Mutating a nanobody against a KTSC domain-containing protein

Target, a KTSC domain-containing protein from Sphingosinithalassobacter (possibly a single domain of it): MGRLKMPLSLSDIRNVTFYKRIDPQAELLCCEVEMRGRRYFFHERSQIWSRLIRQLETLPGFRRDWRALLAKARGAGRRMVAFERSA

Starting binder, a 119-residue nanobody: QVQLVESGGGLVQAGGSLRLSCAASGITSSIDYMGWYRQAPGKERELVAGIFSEDGTTYYADSVKGRFTISRDNAKNTVYLQMNSLKPEDTAVYYCAARLSSDPYYFYWGQGTQVTVSS

The two are predicted to dock like this:
Amino acid sequence: MGRLKMPLSLSDIRNVTFYKRIDPQAELLCCEVEMRGRRYFFHERSQIWSRLIRQLETLPGFRRDWRALLAKARGAGRRMVAFERSA
Amino acid sequence: QVQLVESGGGLVQAGGSLRLSCAASGITSSIDYMGWYRQAPGKERELVAGIFSEDGTTYYADSVKGRFTISRDNAKNTVYLQMNSLKPEDTAVYYCAARLSSDPYYFYWGQGTQVTVSS
Repeated sequence: MGRLKMPLSLSDIRNVTFYKRIDPQAELLCCEVEMRGRRYFFHERSQIWSRLIRQLETLPGFRRDWRALLAKARGAGRRMVAFERSA
Repeated sequence: QVQLVESGGGLVQAGGSLRLSCAASGITSSIDYMGWYRQAPGKERELVAGIFSEDGTTYYADSVKGRFTISRDNAKNTVYLQMNSLKPEDTAVYYCAARLSSDPYYFYWGQGTQVTVSS
């Protein structure tokens, strides 16, 4: 996983996708961030989760209602793209 | 109606400084975030610096860290951007953005102020 003490380079972020994963006992809210051709994975129990989300929410075009949209998603591997950089 | 008005832009030589201000008016609930964004010709709008009202947490783009400082007036809905050691690549239209606690899904945007840095 990428280091989260260092600020993310927001200008390099290409895609931010939220999803829920089943762990043995509960659903786990997760985030995939694509930057510089690599994918970085985070989950809500990480100590940096809140700081990560606050930083991502500053991206122009980021869907700040992503929690509500993800809650409405149906089907296996429920996913919601909250940010995608155009070309 | 919520309005954001930026001021302080202009033409400056490389290595110089500018201070931008953004005053919010028409506010119907508290502002929980204010930020500065910029857009150069042919590029996407990008975050420069942001500040959260709850705890004063700030964020900066890597390209401006150590050179720019965002601050907020204690009693007012006004945010500032102190820009030092300016470079030609800082040339852009600078926009102020605000998020109201009553409207957590939307940014309100100013009309922008031009900053031009000559070499």

The site centred on a helical stretch of the target carrying Arg51, Arg54, Gln55, Glu57 and Thr58, flanked by Leu10 and by loop residues such as Pro60, Arg64 and Asp65. The nanobody met it with its framework and all three binding loops, CDR1 to CDR3. Numbering runs sequentially along each chain and follows no antibody scheme. Nothing was tested at the bench: all structures and effects on binding were computed. Each mutant was made from the running best, initially the starting design, and compared with it.

1. The CDR3 pair p.Tyr106Asn and p.Phe107Asn gave weaker predicted binding. Phe107 had rested against target Arg64, which Tyr106 only grazed, and the mutant could not be placed reliably on the target. Asparagine offers much less surface than a ring to an arginine's long side chain, a plausible cause, although the two mutations could not be judged separately.

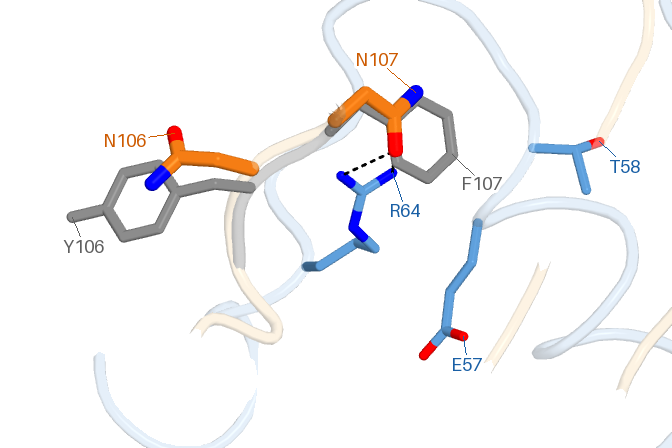
The p.Tyr106Asn and p.Phe107Asn site near target Glu57, Thr58 and Arg64, with old side chains gray, new ones orange and target residues blue. Dashes in these pictures mark polar contacts in a single prediction; a bond that most other predictions lack is treated as absent in the text.

2. In CDR2, p.Phe52Leu scored below the running best. The phenylalanine had lain against target Arg54; with leucine, the binding geometry became uncertain. An aromatic face can pair with arginine's flat, charged guanidinium group, so hydrophobicity alone may have been insufficient here.

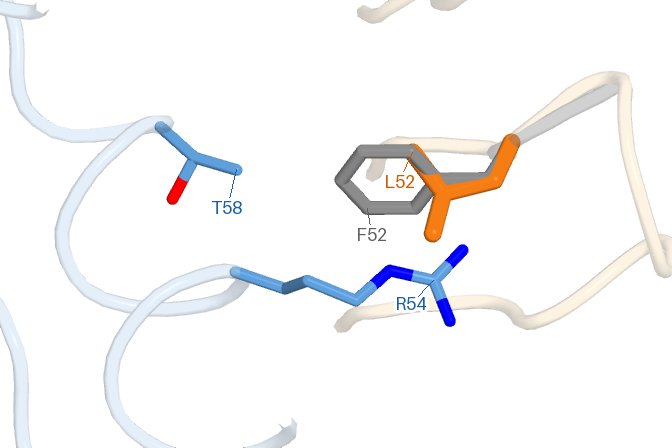
The p.Phe52Leu mutant overlaid on the earlier pose, beside target Arg54 and Thr58.

3. The CDR2 mutation p.Tyr59Arg was predicted to be deleterious. Tyrosine had covered target Arg51, Arg54 and Gln55, whereas the mutant found no dependable position. Bringing a positive charge up to two arginines probably caused repulsion.

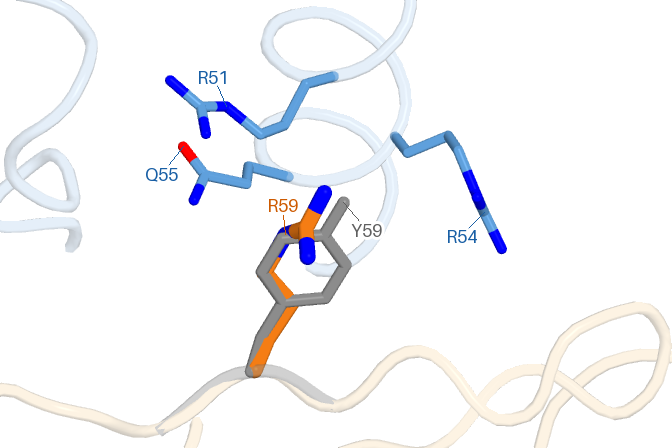
Target Arg51, Arg54 and Gln55, with the p.Tyr59Arg mutant superimposed on the earlier pose.

4. Tried alone, the CDR3 mutation p.Phe107Leu was expected to hurt binding. The ring that had met target Arg64 was gone, and no trustworthy complex emerged. Leucine is also nonpolar, but its short, branched shape may have fitted poorly along the arginine.

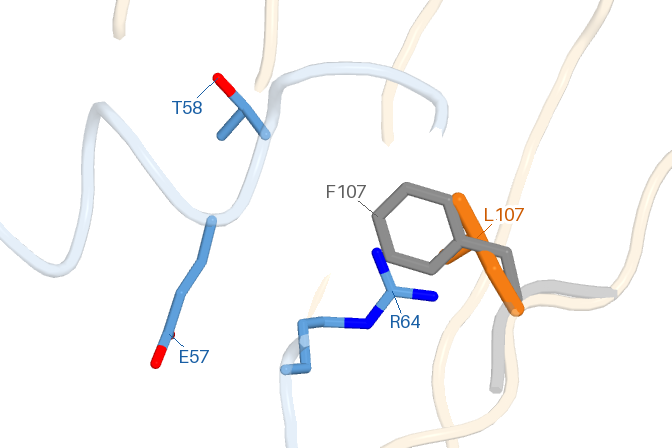
The p.Phe107Leu mutant placed on the earlier pose, near target Glu57, Thr58 and Arg64.

5. With p.Tyr59Gly, predicted binding was weaker. Glycine left no side chain to take over tyrosine's packing on target Arg51, Arg54 and Gln55, and the arrangement of the complex was left in doubt. Since no charge was added this time, the result suggested that CDR2 also needed some bulk here.

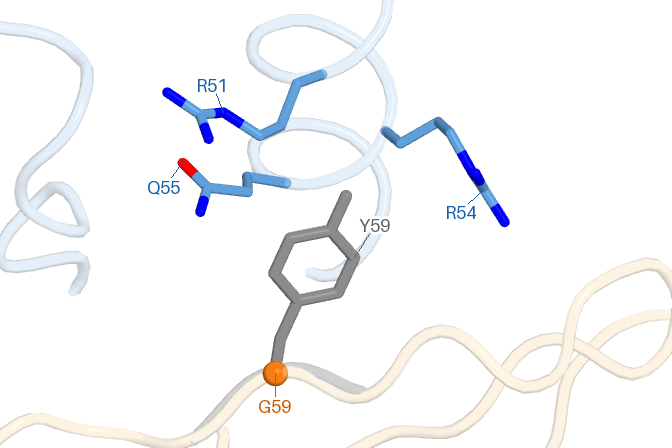
The p.Tyr59Gly mutant overlaid on the earlier pose, facing target Arg51, Arg54 and Gln55.

6. The CDR2 mutation p.Thr57Ser was predicted to be neutral. Threonine had only brushed target Arg54, while serine hydrogen-bonded to it. Binder Tyr59 traded its contact with target Arg51 for packing on Pro7 and Leu10 and a hydrogen bond to the Leu8 backbone, and binder Leu47 lost touch with Leu10. Gains and losses may have cancelled, and the starting design remained the running best.

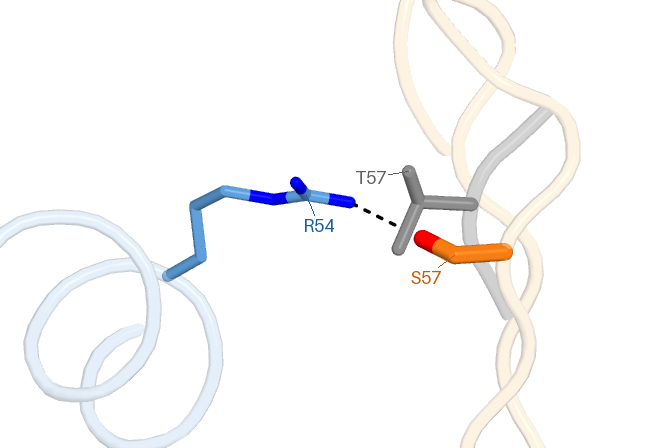
The p.Thr57Ser mutation next to target Arg54.

7. Together, p.Asp55Asn and p.Thr57Asn in CDR2 scored below the running best. Asp55 had formed a salt bridge with target Arg54, which Thr57 scarcely reached, and the mutant had no well-defined placement. Asparagine keeps aspartate's shape without its charge, so the missing bridge was a natural suspect, but neither mutation was tried alone.

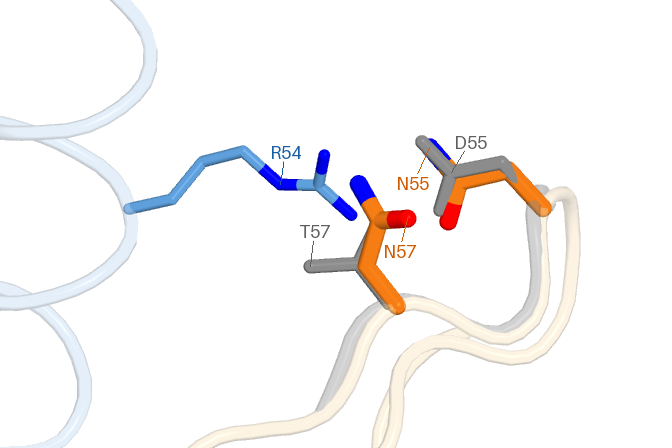
The p.Asp55Asn and p.Thr57Asn mutant superimposed on the earlier pose, by target Arg54.

8. Combining p.Tyr105Gln and p.Phe107Asn in CDR3 weakened predicted binding. Both rings had leaned on target Arg64; Tyr105 had also touched Asp65 and hydrogen-bonded to Arg64 through its own backbone. With two amides in their place, the complex could not be modelled with confidence. Lost packing surface was a likely reason, with each position's share unknown.

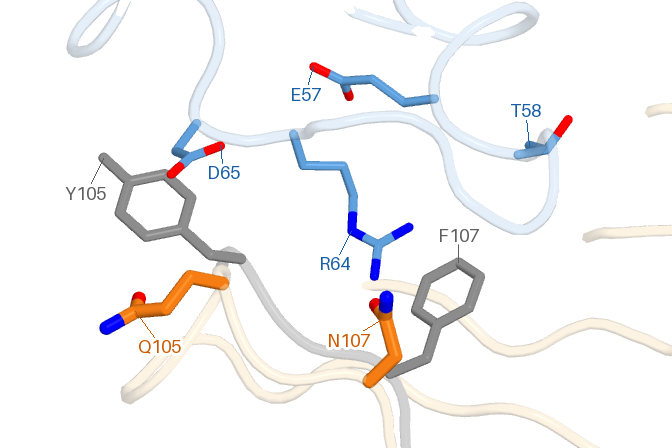
The p.Tyr105Gln and p.Phe107Asn mutant on the earlier pose, with target Glu57, Thr58, Arg64 and Asp65.

9. Predicted binding was essentially unchanged by p.Pro104Tyr in CDR3. Proline had hardly touched target Arg64, whereas tyrosine made a backbone-to-backbone hydrogen bond with it and packed on Asp65. The backbone of binder Asp103 also bonded to Arg64, and binder Tyr105 reached target Arg63. Giving up proline's rigidity may have offset these additions. The mutation was not kept.

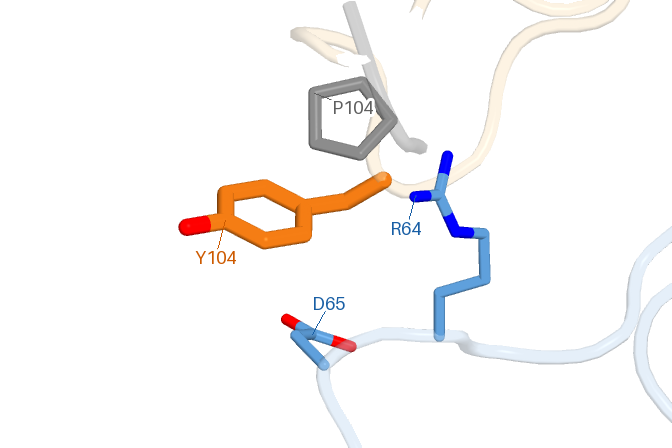
The p.Pro104Tyr mutation near target Arg64 and Asp65, with the old binder laid onto the new pose.

10. With p.Tyr59Met in CDR2, predicted binding was stronger. Where tyrosine had covered target Arg51, Arg54 and Gln55, methionine lay against Leu10, Gln55 and Thr58. Its flexible, nonpolar chain may have suited this more hydrophobic patch, supplying bulk that glycine lacked without arginine's charge. In the framework, Glu44 gained a hydrogen bond to the backbone of target Ser86, and Asp62 gained one to Ser9 while approaching the like-charged Asp12. Binder Arg99 was no longer close to target Arg64, possibly easing repulsion. This mutant became the running best.

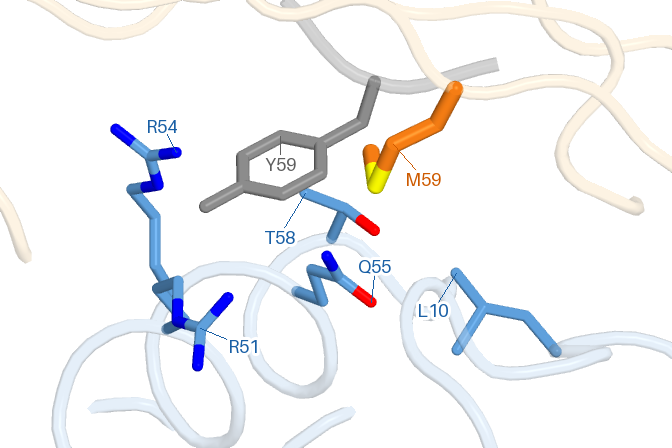
The p.Tyr59Met mutation among target Leu10, Arg51, Arg54, Gln55 and Thr58.

11. Repeated on this new background, p.Phe107Leu scored below the running best. Phe107 now touched target Thr58 as well as Arg64, and leucine retained only the Arg64 contact. The complex had a defined pose this time, but the outcome agreed with mutant 4, again suggesting that leucine's shape fitted poorly.

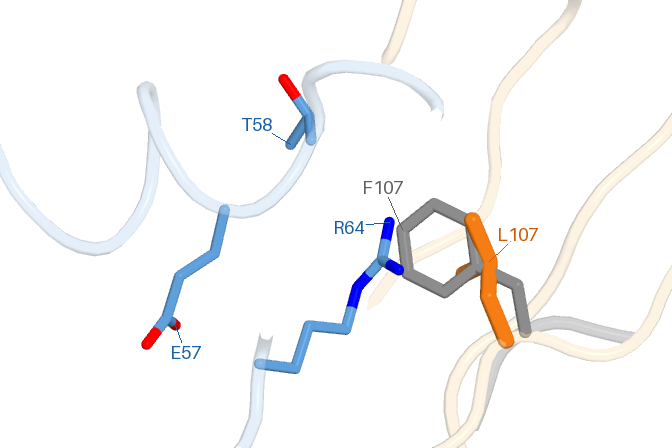
The p.Phe107Leu mutation beside target Glu57, Thr58 and Arg64.

12. The CDR2 mutation p.Thr57Glu was predicted to be beneficial. Threonine had only skimmed target Arg54, but glutamate formed salt bridges with Arg3, Arg51 and Arg54, packed on Arg51 and hydrogen-bonded to Gln55. Binder Leu47 lost its contact with target Leu10. Serine had added a hydrogen bond here to no net effect, so glutamate's negative charge and longer reach into the arginine cluster probably made the difference. The mutation joined Met59 in the running best.

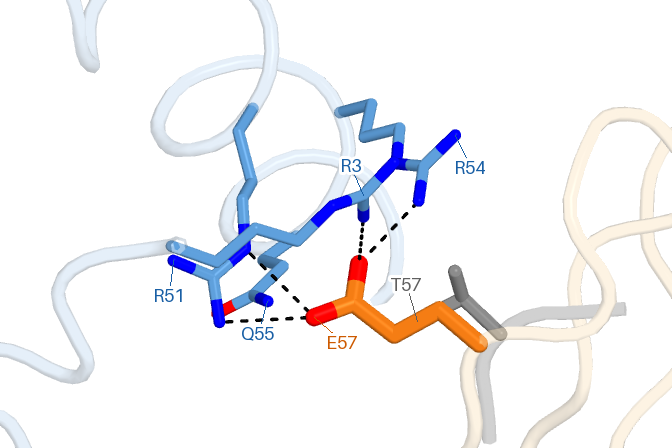
The p.Thr57Glu mutation with target Arg3, Arg51, Arg54 and Gln55.

13. For p.Phe107Met in CDR3, predicted binding stayed about level. Methionine kept the packing on target Arg64 but not on Thr58, and binder Glu57 gained packing on target Arg3. Leucine had lost the same Thr58 contact and fared worse, so that loss alone did not explain the outcomes. A longer, unbranched chain may have followed the arginine better. Phe107 was retained.

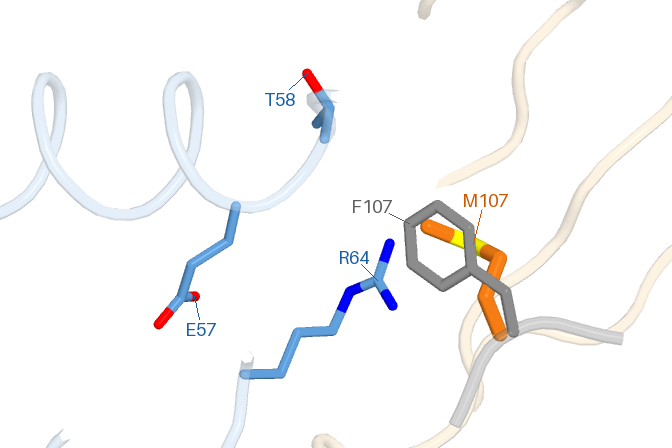
The p.Phe107Met mutation near target Glu57, Thr58 and Arg64.

14. Pairing p.Tyr33Phe in CDR1 with p.Arg99Lys in CDR3 scored above the running best. Phenylalanine packed on target Thr58 as tyrosine had, while lysine gave up arginine's salt bridge to target Glu57 and made no persistent contact. Binder Leu47 regained target Leu10, Met59 exchanged Thr58 for Leu8, and Glu44 lost its hydrogen bond to Ser86. These shifts did not clearly account for the gain, and neither mutation could be credited alone. Both were carried forward.

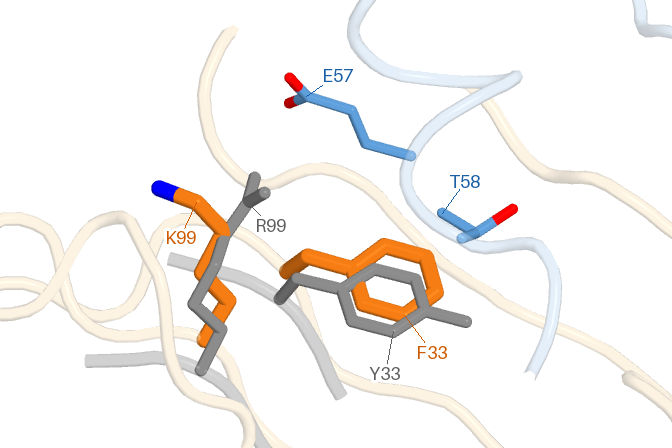
The p.Tyr33Phe and p.Arg99Lys mutations, with target Glu57 and Thr58.

15. In CDR3, p.Tyr105Arg made little difference to predicted binding. Arginine packed on target Arg64 and Asp65 just as tyrosine had. A large side chain may have been enough here, with the neighbouring acid perhaps balancing the like charge of Arg64. The running best kept its tyrosine.

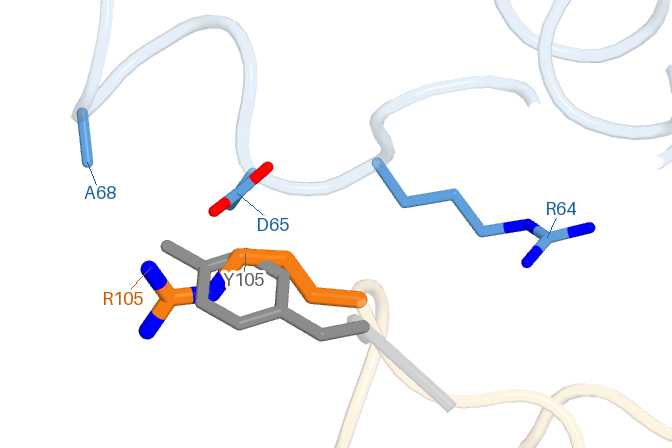
The p.Tyr105Arg mutation alongside target Arg64, Asp65 and Ala68.

16. Predicted binding was far weaker after p.Phe33Asn in CDR1. The ring had pressed against target Thr58, whereas asparagine held no lasting contact with the target. Tyrosine and phenylalanine had both made that contact, suggesting that a large ring filled space that a small polar group could not.

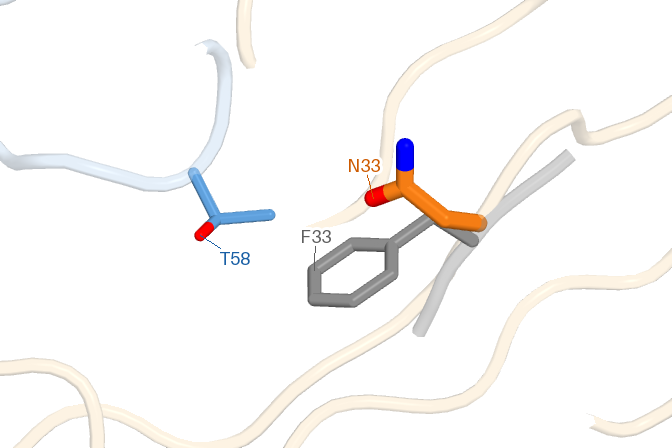
The p.Phe33Asn mutation opposite target Thr58.

17. The combination of p.Phe52Leu in CDR2 and p.Pro104Lys in CDR3 was predicted to be strongly deleterious. Phe52 had by now spanned target Arg54, Gln55 and Thr58, while Pro104 sat at the fringe of Arg64; the mutant yielded no reliable pose. Leucine had already scored poorly alone in mutant 2, so it probably contributed. A lysine near Arg64 might have added repulsion, but its effect was not isolated.

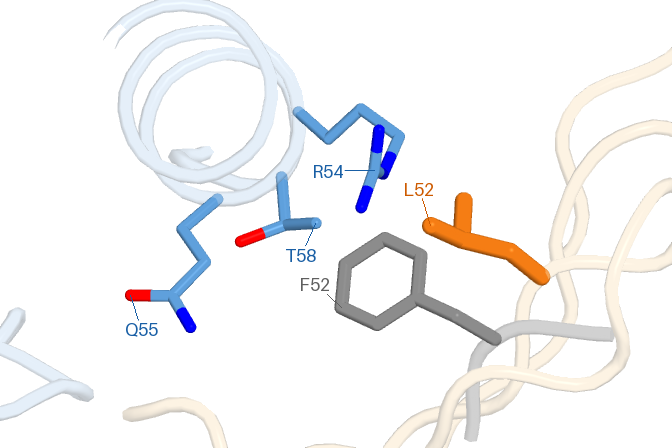
The p.Phe52Leu mutation with target Arg54, Gln55 and Thr58.

18. The CDR3 mutation p.Phe107Tyr scored about level with the running best. Tyrosine stayed against target Arg64 but left Thr58, and binder Tyr105 stopped packing on Arg64. The ring apparently preserved enough of the fit, while the hydroxyl brought no evident advantage. It was not adopted.

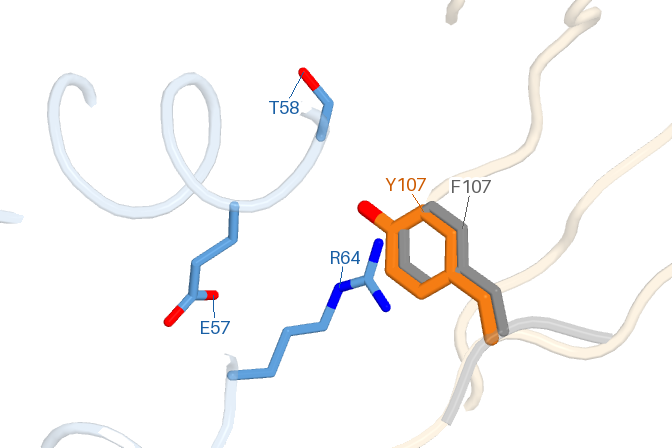
The p.Phe107Tyr mutation beside target Glu57, Thr58 and Arg64.

19. In CDR2, p.Phe52His was expected to hurt binding. Of phenylalanine's contacts with target Arg54, Gln55 and Thr58, histidine kept only Arg54, and binder Met59 lost target Leu8. Histidine is aromatic but smaller and more polar. Taken with the leucine result, this suggested that the position needed a ring that was both broad and nonpolar.

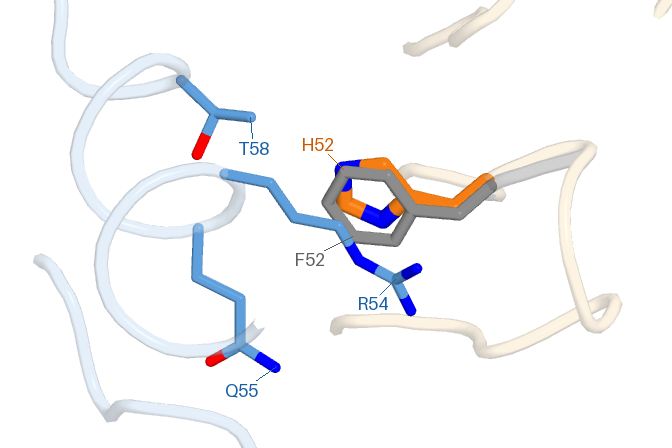
The p.Phe52His mutation facing target Arg54, Gln55 and Thr58.

The best design overall was mutant 14, carrying p.Tyr33Phe, p.Thr57Glu, p.Tyr59Met and p.Arg99Lys. Its predicted binding was far stronger than that of the starting design, and its interface was modelled with confidence.

Final binder: QVQLVESGGGLVQAGGSLRLSCAASGITSSIDFMGWYRQAPGKERELVAGIFSEDGETMYADSVKGRFTISRDNAKNTVYLQMNSLKPEDTAVYYCAAKLSSDPYYFYWGQGTQVTVSS

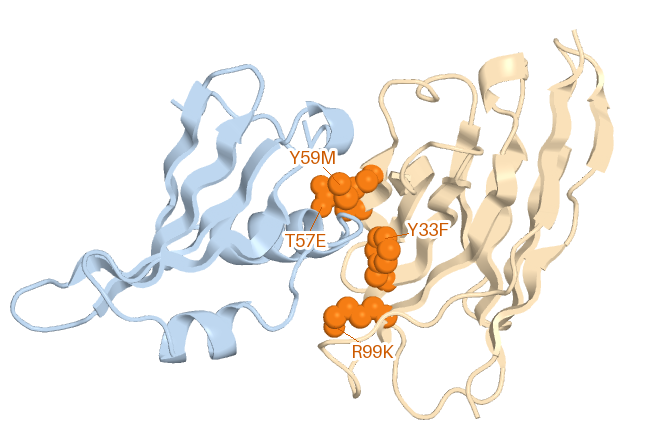
The whole final complex, with the target pale blue, the binder pale orange and side chains that differ from the start as orange spheres.

The predictions favored a binder that answered the target's arginines with acids and covered the neighbouring surface with large nonpolar side chains. In the final model, binder Glu57 formed salt bridges with target Arg51 and Arg54, and binder Glu54 and Asp55 also paired with Arg54. Phenylalanine suited binder position 52, across target Arg54, Gln55 and Thr58, as did an aromatic ring at 33, over Thr58, and methionine at 59, against Leu8, Leu10 and Gln55. The framework took part too, although it was never varied: Tyr37 hydrogen-bonded to the backbone of target Thr58 and packed on Pro60, Leu47 met Leu10, and Asp62 bonded to Ser9.

Around target Arg64, the predictions allowed more choice, provided the side chains stayed large: tyrosine or arginine at binder position 105, and phenylalanine, tyrosine or methionine at 107. They argued against asparagine at 33, leucine or histidine at 52, arginine or glycine at 59, and leucine at 107. On the weaker evidence of double mutants, they also discouraged removing the charge of binder Asp55 or exchanging the CDR3 rings for polar amides.